# Substitutions in a minibinder against lipoprotein LppU

The target is lipoprotein LppU from Mycolicibacterium.

Target sequence: MKAGDCLKMSGTYEHPDASRVECGSNASNYKVISVLTGADQCPVDVDTYYSVRSAFSEETQTLCLDIDWITGGCMSIDPVNDKDPYRVDCADSSAPHRQRATEVLHGVSNVDQCASGVGYAYSERQFTVCVEDVS

Starting binder: RVPHGVRPMRRKSYGPVKARHKKTGKIYYFVIISKVKIQYGDSVALKIVAEYMGVSPEEMDVEVLEQVDEEESERRYPDYEPIEV

Co-folded model of the target and the binder:
């Protein structure tokens, strides 16, 4: 795993499952921002992280992860439960909580410039992904 | 292969808001809580607050103050009434 790789992250926080997949593919929900030795070394604004420790190794590898946003593409993101985001067709009416990524704003960590007034702000790295609800 | 991986539960995201009832001038302080790192602008926050209070959005003015994590919310906004979305 290296920065720029993408994952299918699934399972629970108790029994997580991660597999390497093609970025932007239907299976991809996260992108590796960096690979570090501890979660405290990730930018504070990452969407999540995934740490691996061998039972017989003292080394920890931490994947710092953002949602694999694709401009124009849709993710289903449930605001209530702990389920991972997943990629969906924007027109798939059977999928709940569909959000289309409309724009990435650079140098901004707020949604004031998003047409929808809704988005995901990354305060340390200073960018914002504007979204619109298409559910 | 990652047989012994560890990941966090998703961190809650906290959006403190100031809400004013237009006719009475009464001020309410809420914190909008989401299990996703989403940020709401004033107009969307207005709809959330109005629904929670059981009033028309036209009766309220709502301003989103910032977006913070749980630790910062407890430190800076301990007395705000939670609205879970």
């Amino acid at each position: 795993m290296k920065a720029g790789d993408c994952l299918k992250m699934s399972g629970t926080y108790e029994h997580p499952d991660a597999s390497r997949v093609e970025c932007g593919s239907n299976a991809s929900n996260y992108k590796v921002i960096s690979v570090l030795t501890g979660a405290d070394q990730c930018p504070v604004d990452v969407d999540t992280y995934y740490s691996v420790r061998s039972a017989f190794s003292e080394e920890t590898q931490t994947l710092c992860l953002d949602i694999d946003w694709i401009t124009g593409g849709c993710m289903s993101i449930d605001p209530v439960n702990d389920k991972d985001p997943y990629r969906v067709d924007c027109a798939d009416s059977s999928a709940p909580h569909r959000q289309r990524a409309t724009e990435v704003l650079h140098g901004v960590s707020n949604v004031d410039q998003c047409a929808s007034g809704v988005g995901y702000a990354y305060s340390e790295r200073q960018f914002t992904v504007c979204v619109e609800d298409v559910s | 292969r990652v047989p012994h991986g560890v990941r966090p539960m998703r961190r809650k995201s906290y959006g403190p808001v100031k809400a004013r009832h237009k006719k009475t001038g009464k001020i309410y302080y809420f914190v909008i809580i989401s299990k996703v790192k989403i940020q709401y602008g004033d107009s969307v926050a207005l709809k959330i607050v109005a629904e929670y209070m059981g009033v028309s959005p036209e009766e309220m003015d709502v301003e989103v103050l910032e977006q913070v994590d749980e630790e910062e919310s407890e430190r800076r906004y301990p007395d705000y009434e939670p609205i879970e979305v």

All structures and binding outcomes described here are computed predictions, not measurements.

1. With H4V and Q39S, predicted binding is about the same, and the starting design remains the running best. Binder position 4 only brushes the target either way. In a binder loop, Ser39 loses a hydrogen bond to target Val111 but keeps the backbone pairing with target Gly119, suggesting that the glutamine side chain is dispensable.

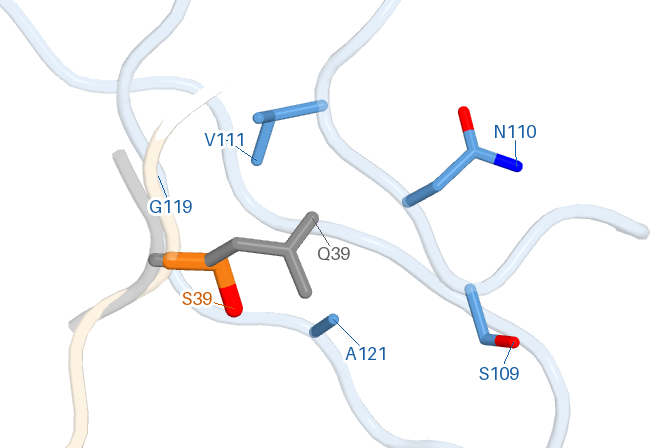
Q39S near target Val111 and Gly119, with the old side chain gray, the new one orange and target residues blue. These views use one predicted model apiece and draw its polar contacts as dashes; the text follows the consensus of the predictions, so the two can differ.

2. The mutant carrying R10L and K35D is predicted to bind worse. It cannot be placed reliably on the target. Binder Arg10 and Lys35 had hydrogen-bonded to the backbone of the target's Asp78–Lys83 loop. That loop is rich in aspartate, so removing two positive charges and adding a negative one plausibly suits it poorly.

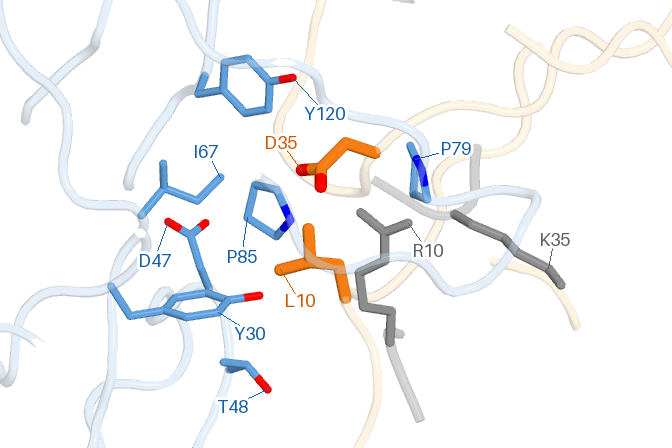
R10L and K35D, with target residues including Asp47, Pro79 and Pro85.

3. Predicted affinity falls with H4E and G5V. Both binder residues lay lightly against the target strand around Ser51 and Val52. The mutant's pose is too uncertain to show whether the added charge or the added bulk matters.

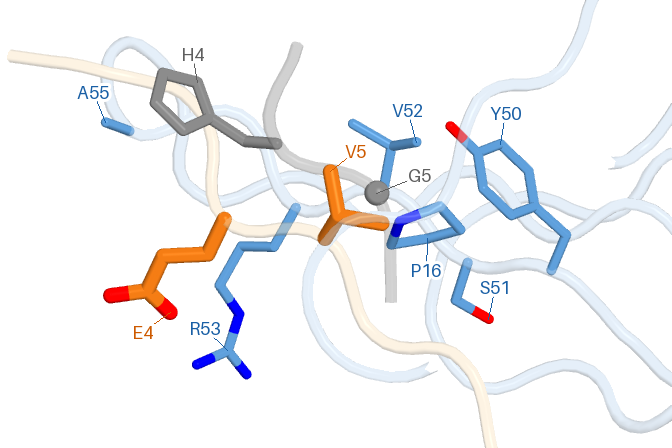
H4E and G5V near target Tyr50, Ser51, Val52 and Arg53.

4. Combining P3E and V36T outperforms the running best in silico, and both substitutions are carried forward. Binder Glu3 rests against target Val52, where proline made no lasting contact, and removing the proline ring may help this strand extend. Binder Thr36 keeps valine's branched shape and its contact with target Ile77, but lets go of target Pro79. Either substitution could be responsible.

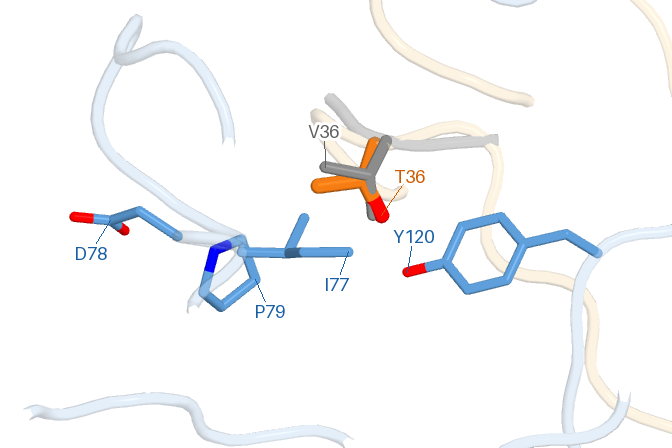
V36T beside target Ile77, Pro79 and Tyr120.

5. For R10N with I38F, the predicted effect is strongly negative. No dependable pose emerges. Binder Arg10 had reached the backbone of target Lys83, while binder Ile38 sat against target Val118 and Tyr120. Asparagine may be too short for the first role, and phenylalanine the wrong shape for the second.

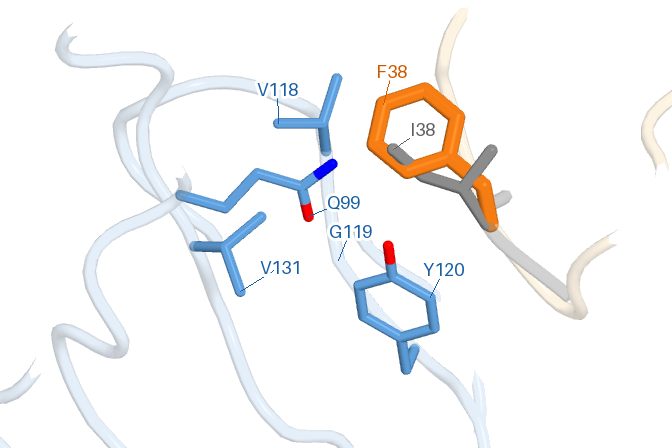
I38F near target Val118, Gly119 and Tyr120.

6. The G5N and G41D mutant underperforms in silico. Binder Asn5 gains contacts with target Pro16 and Tyr50, and binder Asp41 keeps the backbone bond to target Gly117. However, the binder loses packing on target Val52, Tyr13 and Ile77. Filling the space beside these glycines may shift it away from other contacts.

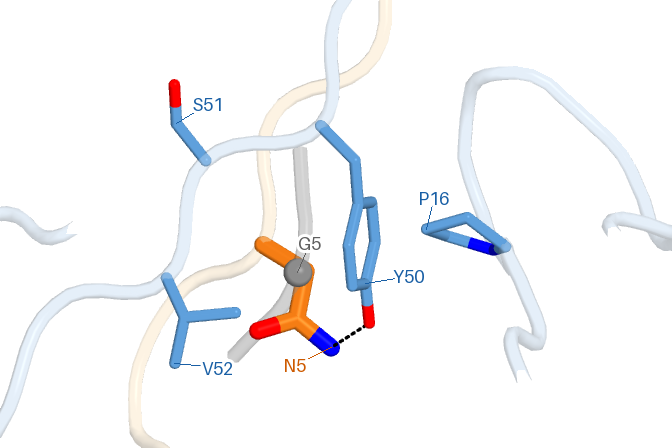
G5N beside target Pro16, Tyr50 and Ser51.

7. R1N and Q39Y leave predicted affinity essentially unchanged, so neither is kept. Binder Asn1 gives up arginine's contact with target Phe56. Binder Tyr39 adds one with target Asn110 and retains the backbone bond to target Gly119. Position 39 appears to accept both small and large neutral side chains.

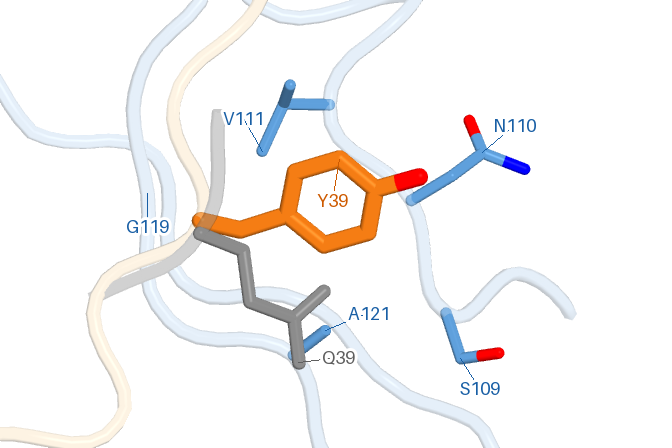
Q39Y near target Asn110, Val111 and Ala121.

8. Predicted binding is weaker with Y40L and G41N. Binder Leu40 still touches target Val118, and binder Asn41 adds packing on target Gly117, but neighboring Ile38 loses its hold on Val118. The substitutions may disturb how this binder loop covers the hydrophobic patch.

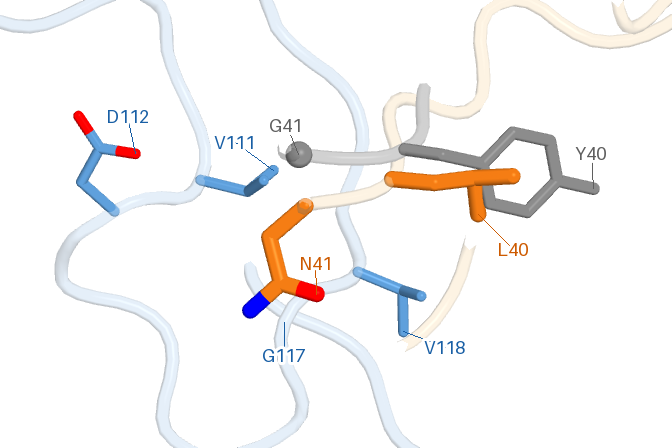
Y40L and G41N near target Gly117 and Val118.

9. With V6S and G41S, predicted affinity rises, giving a new running best. Binder Ser6 preserves the backbone pairing with target Ser51. Binder Ser41 keeps its own with target Gly117 and adds packing and a further hydrogen bond there, which aspartate and asparagine did not form. Binder Arg7 also picks up target Gly11 and Tyr50. A small hydroxyl group seems to suit position 41, though the two serines are not tested separately.

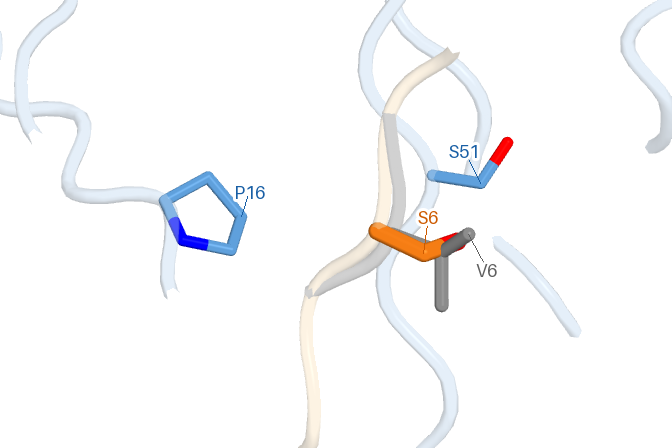
V6S beside target Pro16 and Ser51.

10. The predicted effect of M9D with Q39E is negative. Binder Asp9 still contacts target Tyr13 but sits close to target Asp82, where like charges probably repel. Binder Glu39 keeps glutamine's contacts, while nearby Ser41 loses its extra hydrogen bond.

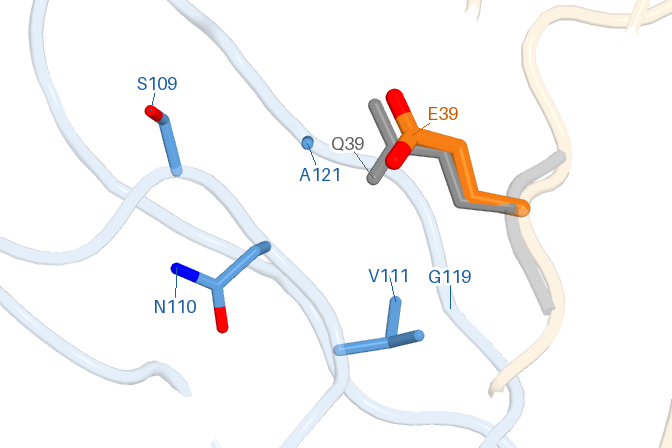
Q39E near target Val111, Gly119 and Ala121.

11. A mutant with H4F and K35H is predicted to bind better and becomes the running best. Binder Phe4 keeps the backbone bond to target Arg53 and adds nonpolar contact with target Ala55. Binder His35 trades lysine's salt bridge with target Asp82 for a hydrogen bond to the backbone of target Val80, while binder Arg10 gains a hydrogen bond to Asp82. The improvement could come from either site.

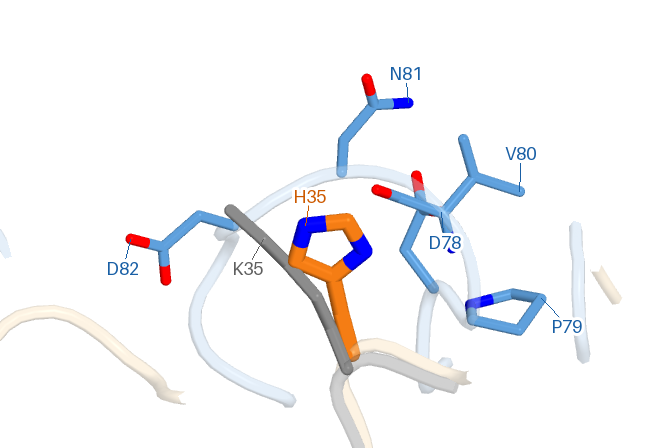
K35H beside target Pro79, Val80 and Asp82.

12. V2W together with S6N gives weaker predicted binding. Binder Trp2 spreads over target Val52, Arg53, Ser54 and Gln61, but valine's backbone bond to target Ala55 disappears, as does binder Glu3's contact with Val52. Binder Asn6 still pairs with target Ser51. The large ring may gain surface at the expense of strand alignment.

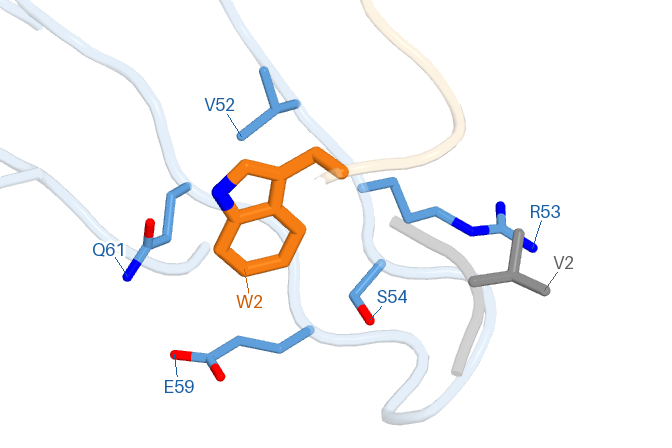
V2W near target Val52, Arg53, Ser54 and Gln61, with the old binder laid onto the new pose.

13. Predicted affinity drops with R10S and I38M. Binder Arg10 had formed a salt bridge with target Asp82 and hydrogen bonds to Asp82 and Lys83, whereas serine only grazes Asp82. Binder Met38 retains contact with target Val118 and Tyr120. Losing the long, positive side chain is a plausible cause, although methionine may contribute.

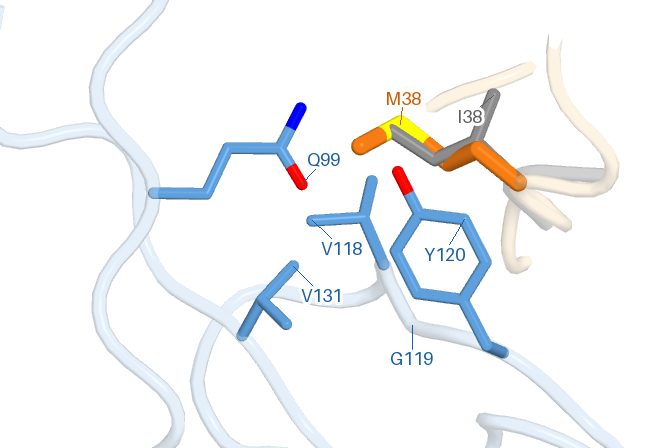
I38M near target Val118 and Tyr120.

14. The T36N and Y40F mutant is predicted to bind far worse. Binder Asn36 presses on target Ile77 and Tyr120, which threonine only skims in the running best. Binder Phe40 lacks tyrosine's hydroxyl but stays on target Val118. No lost contact explains so large a decline.

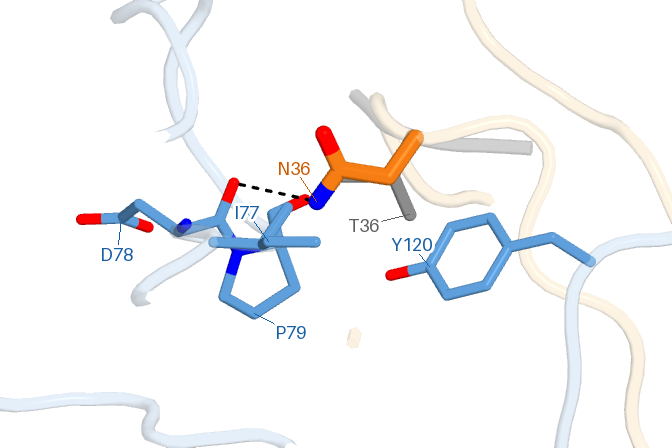
T36N beside target Ile77 and Tyr120.

15. Making S34A and T36S lowers predicted affinity. Binder position 34 stays at the fringe of target Pro79, and binder Ser36 only lightly touches target Ile77 and Tyr120. The contacts offer little explanation, though threonine's branching may help shape the binder loop.

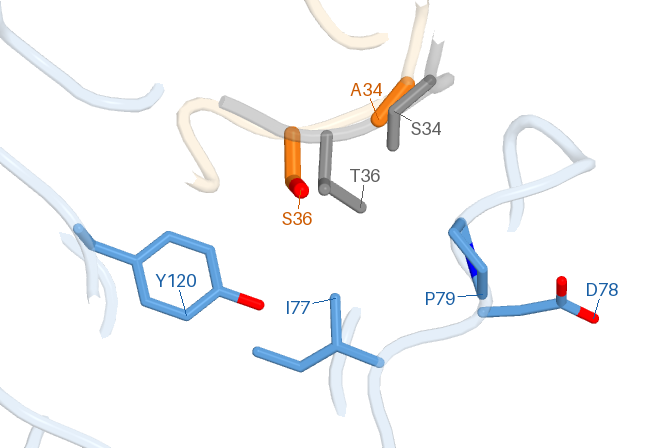
S34A and T36S near target Ile77, Pro79 and Tyr120.

16. With H35K and T36I, predicted binding is much weaker. Binder Lys35 regains the salt bridge with target Asp82, but the hydrogen bonds from position 35 to target Val80 and from binder Arg10 to Asp82 are lost. Binder Ile36 packs against target Ile77, Pro79 and Tyr120. As with asparagine, closer packing at position 36 accompanies a steep decline, hinting that room is limited.

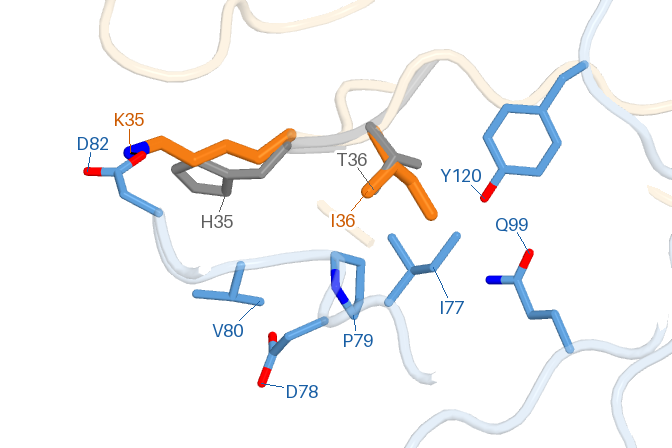
H35K and T36I near target Ile77, Pro79, Val80, Asp82 and Tyr120.

17. The pair I38L and V44N underperforms by a wide margin in silico. Binder Leu38 shifts from target Val118 toward Gly119 while staying on Tyr120. In the binder's helix, Asn44 hydrogen-bonds to the backbone of target Ser116 but leaves Gly117 and puts a polar group against Val118. Both substitutions may weaken the nonpolar cover over that valine.

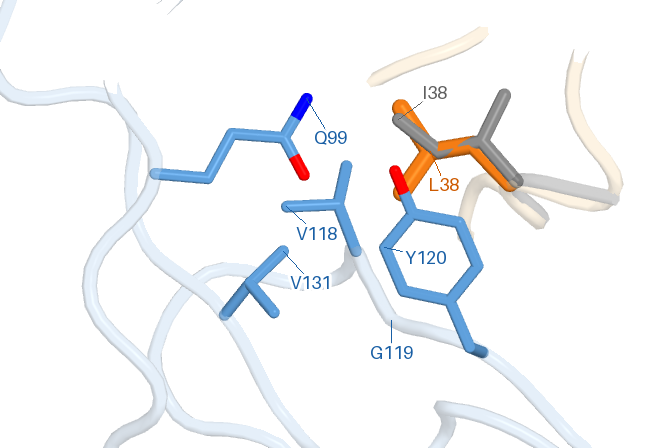
I38L near target Val118, Gly119 and Tyr120.

The best design overall is mutant 11, which carries P3E, H4F, V6S, K35H, V36T and G41S. It is predicted to bind far better than the starting design, with a confidently modelled interface.

Final binder: RVEFGSRPMRRKSYGPVKARHKKTGKIYYFVIISHTKIQYSDSVALKIVAEYMGVSPEEMDVEVLEQVDEEESERRYPDYEPIEV

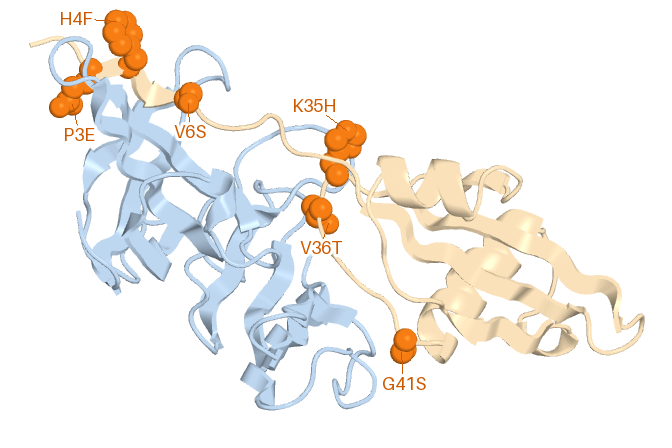
The final complex, with the target pale blue, the binder pale orange and side chains that differ from the start as orange spheres.

The predictions favor a binder that pairs its backbone with the target in several places, although the paired substitutions leave individual side-chain preferences tentative. Binder positions 2, 4 and 6 run along target Ala55, Arg53 and Ser51, with phenylalanine favored at 4 and serine at 6. Binder positions 39 and 41 pair with target Gly119 and Gly117. Position 39 tolerates varied neutral residues, while 41 does best with serine.

Near the target's acidic loop, the predictions favor arginine at binder position 10, histidine at 35 and a compact threonine at 36. Binder Arg7 adds a salt bridge to target Asp84. Around target Val118 and Tyr120, they favor keeping the hydrophobic cover of binder Ile38, Tyr40 and Val44.

They argue against acidic residues at binder positions 9 and 35, replacing Arg10 or Ile38, and enlarging positions 2, 5 or 36. Extra contacts alone are a poor guide, since several mutants add them and still lose predicted affinity.